Side-chain recognition between a minibinder and a Paracoccaceae protein

Target, annotated as RNA signal recognition particle from Paracoccaceae (possibly a single domain): MGYIQGFLIAVPKAKKQAYIDSARASAPIFKEYGALRVVETWSETLPDGKITDFKRAVQATGDEAVVFAWIEWPDQETCAAASDRMQTDPRWSAMPEMPFDAQRMVWGGFAPIFDTADTGWPGAGFASSS

Starting binder, 66 residues: GREEEIEFARKYIRDVVAYYKRYHKGEDEEFLKKLAKYLGLTLDELKKLIKLMKKYYSYIYAFFIN

Predicted structure:
């Protein structure tokens, strides 16, 4: 079932392309570290919640979109090792400055508790049939 | 220049991350003074280091320091 590292990020709408470029540059490094999949999504419709919602979670302004993103790892140990390796890998100095306020980014690790890829659904493993 | 700035940030980045993991403090003056002492830097040098980490190691800054 694997391990999920999830992110919510408020990104200025004007910097959408810069965000995409950063994701394209970083994804091969995460793959080398053992990531199975990297998914970045850009908000289209975010309902206002009574108590909370995606926008409030990251203090997104009207000029910002919310990125809901995740990295799929084979296990927690691989994710932890990647985090350690990231701290000393000189390739991160070649990355452009992130086009968003990192102080408002939230993220964490998640252990899957149910995944239809494990239940024999047609097309198990989202990208495995391509 | 750029290479010297990158190397300066790289030299300290592991220790900075370790310190933030342990104390989870923001950028208030007391926290920064203690961190500077831990690294053997002046406060001005530490402020420069943080700016360079944001510039050249923004992914590491975002993942481990914010």
């Amino acid at each position: 079932m694997g391990y999920i590292q999830g992110f919510l990020i408020a990104v200025p709408k004007a910097k959408k392309q810069a965000y995409i470029d950063s994701a394209r540059a970083s994804a091969p490094i995460f793959k080398e570290y053992g990531a199975l999949r990297v998914v970045e999504t850009w908000s289209e419709t975010l309902p206002d919640g009574k108590i909370t919602d995606f926008k409030r979670a990251v203090q997104a302004t009207g000029d910002e979109a919310v990125v809901f993103a995740w990295i799929e790892w084979p296990d927690q140990e691989t994710c932890a090792a990647a985090s350690d390796r990231m701290q000393t890998d000189p390739r991160w100095s070649a990355m452009p400055e992130m086009p968003f306020d990192a102080q408002r980014m939230v993220w964490g690790g998640f252990a899957p508790i149910f995944d239809t890829a494990d239940t024999g659904w047609p097309g198990a493993g989202f990208a495995s049939s391509s | 220049g750029r290479e010297e700035e990158i190397e300066f940030a790289r030299k300290y980045i592991r220790d900075v991350v370790a310190y933030y993991k342990r104390y989870h403090k923001g950028e208030d003056e007391e926290f920064l003074k203690k961190l500077a002492k831990y690294l053997g830097l002046t406060l001005d040098e530490l402020k420069k280091l943080i700016k360079l980490m944001k510039k050249y190691y923004s992914y590491i800054y975002a993942f481990f320091i914010n």

The site combines the target's helical residues S83, M86, Q87, W92 and S93 with loop residues M95 and M98 and strand residue F7. The binder presents its fourth helix, carrying Y59, I60, F63 and F64, with further contacts from its first helix and loop residue Y57. All structures and effects here are computed, not measured. Each design is compared with the template, the best design so far, and its changes are kept only if it ranks higher.

The first design combines R2F and K54N and is inferior by the score. Binder residues R2, in the first helix, and K54, in the third, only graze the target's S93 and E97, yet the variant has no reliable bound structure. Both changes remove a positive charge, but such faint contacts do not explain the result.

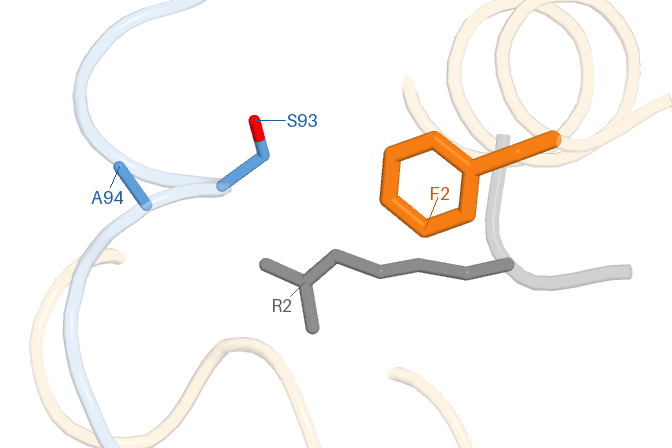
R2F near target S93 and A94, overlaid on the earlier pose, with the old side chain gray, the new one orange and target residues blue. Here and below, any dashes link polar atoms that lie close in one sampled model; some don't hold up in repeat predictions, and the text doesn't count them.

V17Y, in the first helix, is expected to reduce affinity. The valine rests against the target's Q87, whereas with tyrosine the model cannot place the binder with confidence. A large ring may not fit where a compact side chain does.

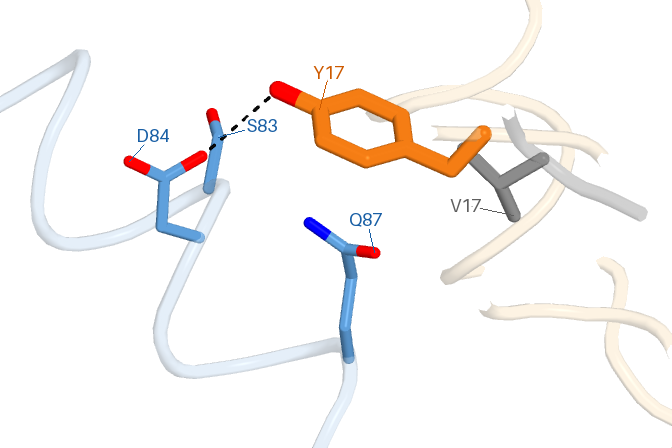
V17Y with target S83, D84 and Q87.

Together, Y59F and I60G are predicted to be damaging. Binder Y59 lies against the target's S26, W92, M95 and M98 and hydrogen-bonds to the S22 backbone, while I60 covers M86, Q87 and W92. Phenylalanine lacks the hydroxyl, and glycine removes a side chain and tends to loosen a helix. Either could account for the uncertain docking.

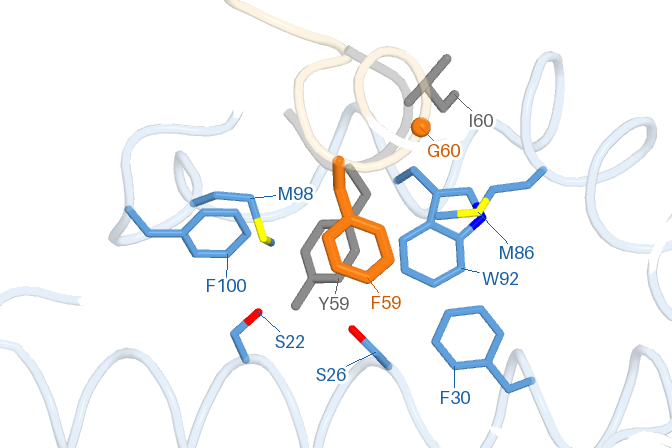
Y59F and I60G with target S22, M86, W92 and M98.

A design bearing Y56T, I60L and F63W is less likely to bind, by the model, and finds no settled position. Binder Y56, in the third helix, only brushes the target's W92 and S93, but I60 is central and F63 meets a hydrophobic patch of F7, F30 and M86. Tryptophan could crowd that patch, though the three effects cannot be separated.

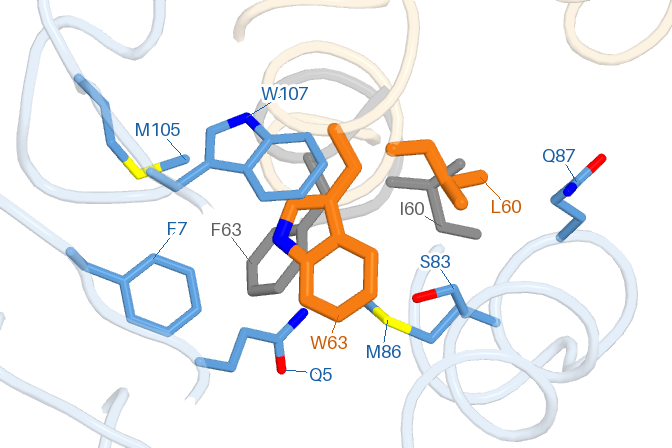
F63W and I60L with target F7, M86, Q87 and W107.

The calculation disfavors K54S and yields no dependable complex. The lysine hardly reaches the target's E97, so direct contact explains little. Serine may forfeit a longer-range attraction to that acid, or support the binder's helix less well.

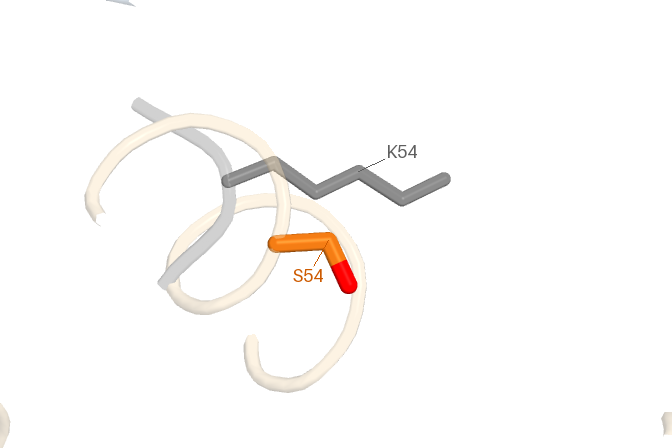
K54S overlaid on the earlier pose, with no target residue close enough to draw.

K54Q, K55E and Y56E in combination are expected to reduce affinity, and the binding mode becomes unclear. All three binder positions skirt the interface, the lysines near the target's E97. Losing two positive charges and adding two negative ones plausibly brings repulsion.

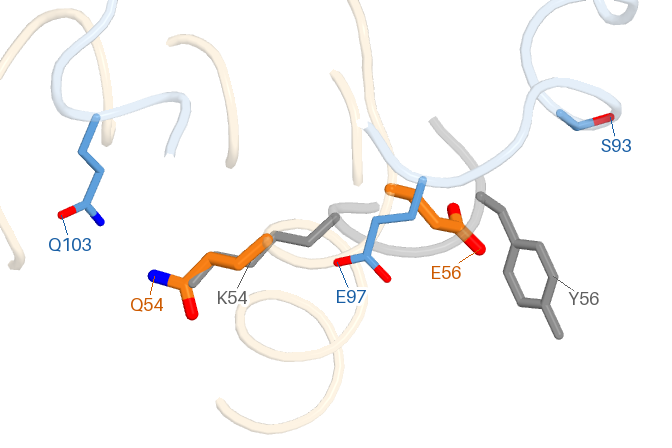
Y56E and K54Q overlaid on the earlier pose, with target S93, E97 and Q103.

F64W proves inferior by the score. The phenylalanine sits on S83, M86 and Q87 of a target helix, and no convincing arrangement emerges with tryptophan. The larger ring system may be a poor match for this surface.

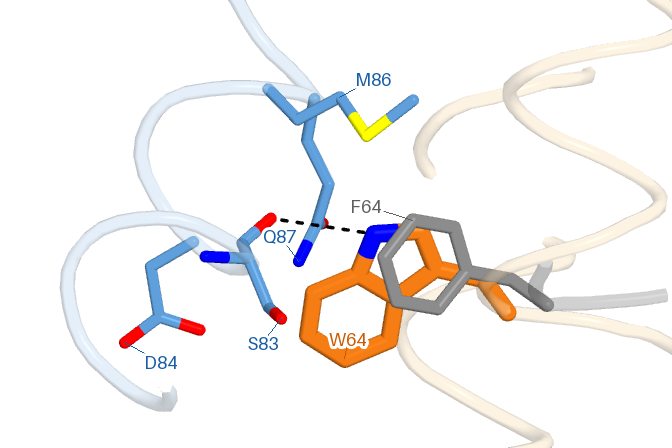
F64W with target S83, D84, M86 and Q87.

Pairing S58P with Y59F is disfavored by the calculation and leaves the complex ill-defined. Binder S58, at the start of the fourth helix, touches the target's E97 and M98 and hydrogen-bonds to the M98 backbone. Proline has neither a hydroxyl nor an amide hydrogen to donate, and Y59 again loses its hydroxyl, so neither change can be blamed alone.

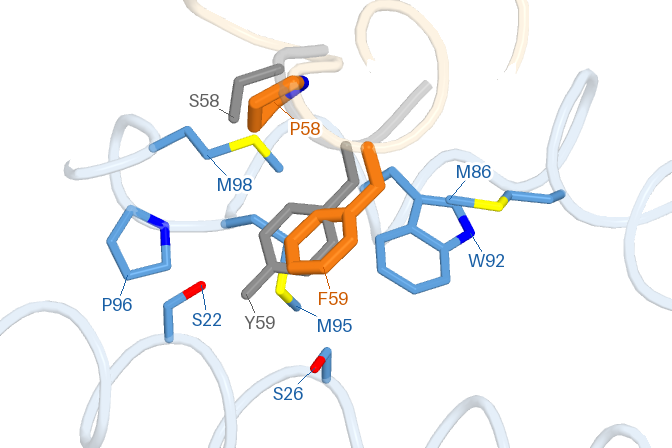
Y59F and S58P with target S22, W92, M95 and M98.

F63R is predicted to be tolerated, ranking about level with the template, which stays in place. Arginine keeps the contacts with the target's F7 and M86, presumably through its hydrocarbon stem, but not with F30. Elsewhere, binder E27 gains a hydrogen bond to target Q103 and binder A62 leaves M98. An aromatic ring appears dispensable here.

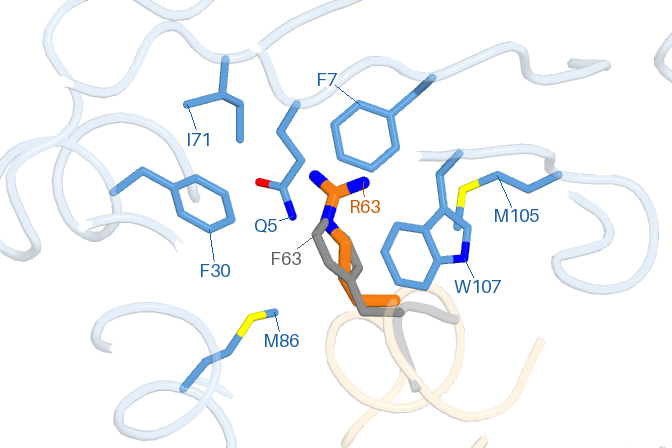
F63R with target F7, F30, M86 and W107.

With V17K, Y57W and I60L, the design is less likely to bind, by the model. The original residues rest on the target's Q87 (V17), W92 and S93 (Y57), and M86, Q87 and W92 (I60). Added charge, added bulk and altered branching thus arrive together along one stretch of the target, and the unresolved docking cannot be traced to any one.

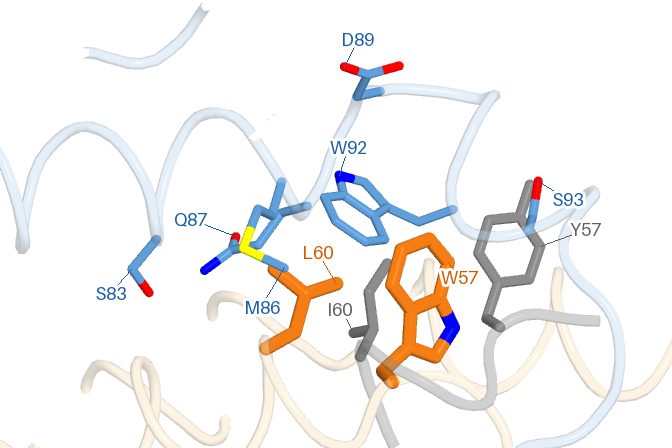
I60L and Y57W with target M86, Q87, W92 and S93.

F63M is expected to enhance affinity and becomes the template. Like arginine, methionine contacts the target's F7 and M86 but not F30, and its backbone now hydrogen-bonds to the strand residue W107. A flexible, uncharged side chain may let the helix settle against the strand. This apparently outweighs the lost contacts of binder I60 with Q87 and binder A62 with M98.

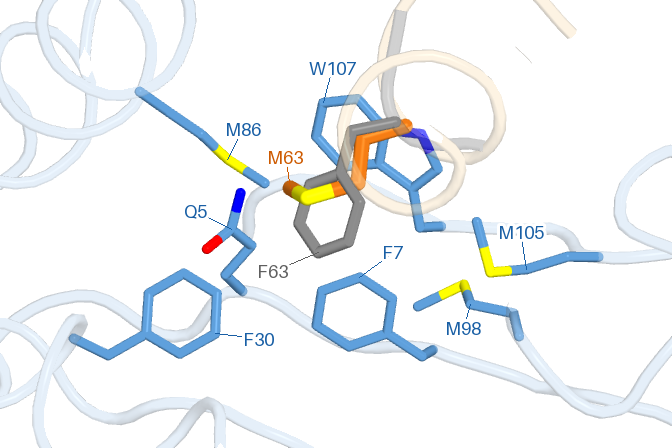
F63M with target F7, F30, M86 and W107.

On this template, F64Y is predicted to be damaging. Tyrosine retains the ring's contacts with the target's S83 and M86, and binder M63 and N66 pick up F30 and A102. However, the M63 backbone bond to W107 disappears, suggesting that the added hydroxyl shifts the end of the helix.

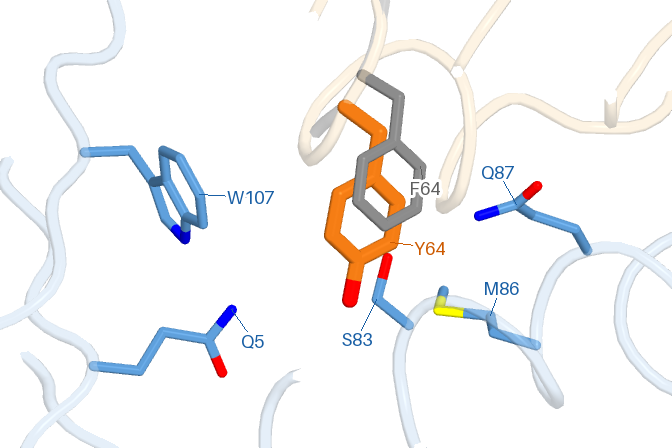
F64Y with target S83, M86, Q87 and W107.

F64H is inferior by the score. The smaller, more polar ring holds on to the target's S83 but loses M86, while binder M63 gains F30. Taken with tryptophan and tyrosine, this suggests that position 64 needs both the size and the nonpolar character of phenylalanine.

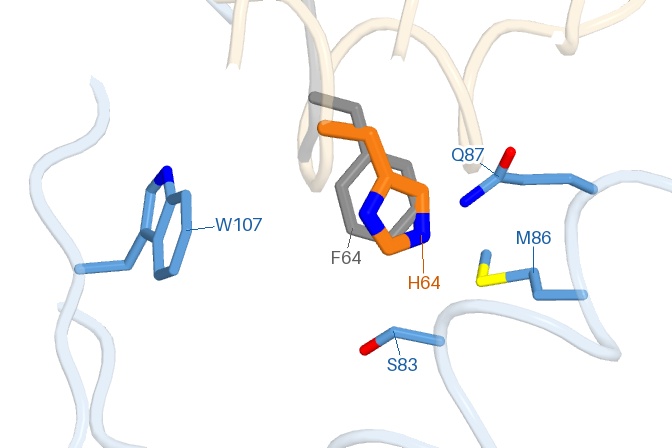
F64H with target S83, M86, Q87 and W107.

Y56D is strongly disfavored by the calculation, with no credible bound structure. The tyrosine's marginal contact with the target's W92 and S93 cannot explain so large an effect. It may help organize the binder where the third helix leads into the loop, a role that a short, charged side chain would fill poorly.

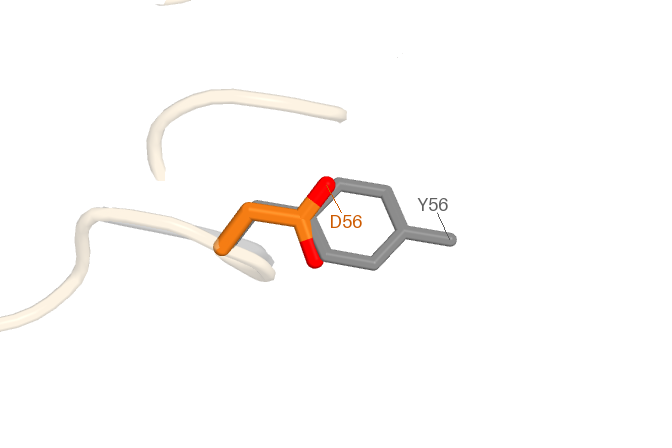
Y56D, with no target residue close enough to draw.

The combination of R10Q, R14P and Y57F is predicted to be advantageous and is carried forward. In the first helix, R10 has no consistent partner, whereas glutamine hydrogen-bonds to the target's Q87 backbone and lies against T88. Proline gives up the salt bridge that R14 makes to target D84 in the template, along with most of its contact with T88. Binder F57 stays on W92 and S93, and binder I6 regains S93. The new hydrogen bond is a plausible contributor, but no design isolates it.

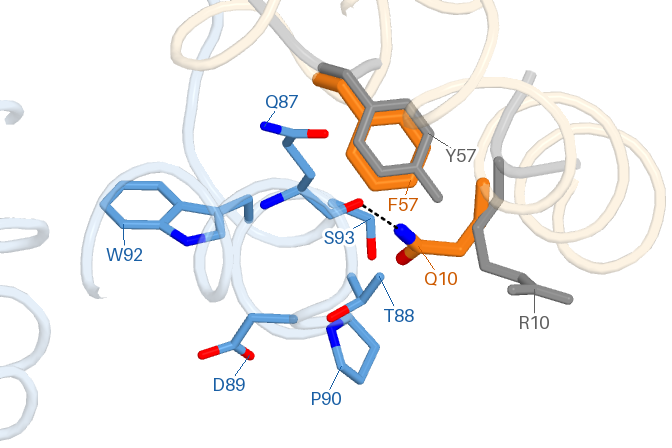
Y57F and R10Q with target Q87, T88, W92 and S93.

I60V with N66L is superior by the score, and both changes are kept. Valine, smaller but still branched next to the backbone, continues to cover the target's M86 and W92. The terminal leucine stays on A102 and Q103 without asparagine's hydrogen bond to the A102 backbone. Binder A62 and F64 recover M98 and Q87, while S58 and Y59 lose their bonds to the M98 and S22 backbones and Y59 leaves S26. Better nonpolar fit may offset those losses, though the credit cannot be divided.

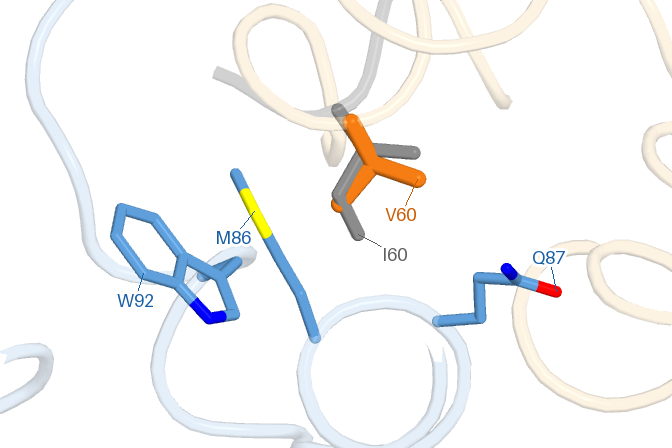
I60V with target M86, Q87 and W92.

The best design carries R10Q, R14P, Y57F, I60V, F63M and N66L. It is far superior to the start by the score, and its interface is predicted with confidence.

Final binder: GREEEIEFAQKYIPDVVAYYKRYHKGEDEEFLKKLAKYLGLTLDELKKLIKLMKKYFSYVYAMFIL

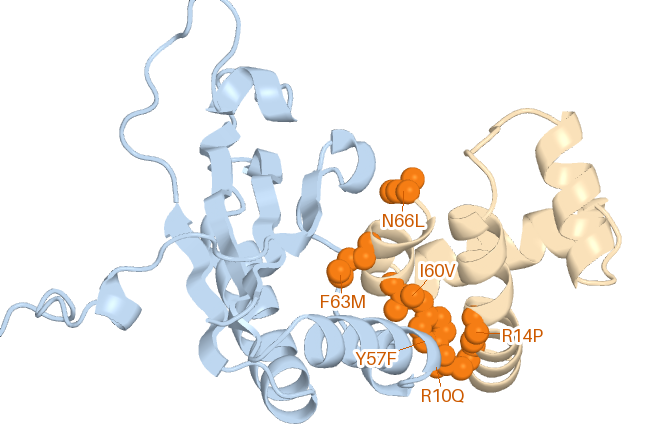
The final complex, with the target pale blue, the binder pale orange and side chains that differ from the start as orange spheres.

For this target, the predictions favor a largely nonpolar fourth helix on the binder. Y59 lies on the target's W92, M95 and M98 and, in the final model, still hydrogen-bonds to S22. Position 60 suits a compact, branched residue over M86 and W92, and A62 meets M98. Position 63 favors flexible methionine against F7, M86 and W107, and position 64 favors phenylalanine across S83, M86, Q87 and W107. Around this core, binder F57 covers W92 and S93, Q10 bonds to the Q87 backbone, I13 and V17 rest on Q87, and L66 meets A102 and Q103, although the new residues among these were tested only in combination.

The predictions argue against larger or more polar rings at binder position 64, tyrosine at 17, serine at 54 and especially aspartate at 56. Lysine at 54 and tyrosine at 56 appear worth keeping even though they scarcely contact the target.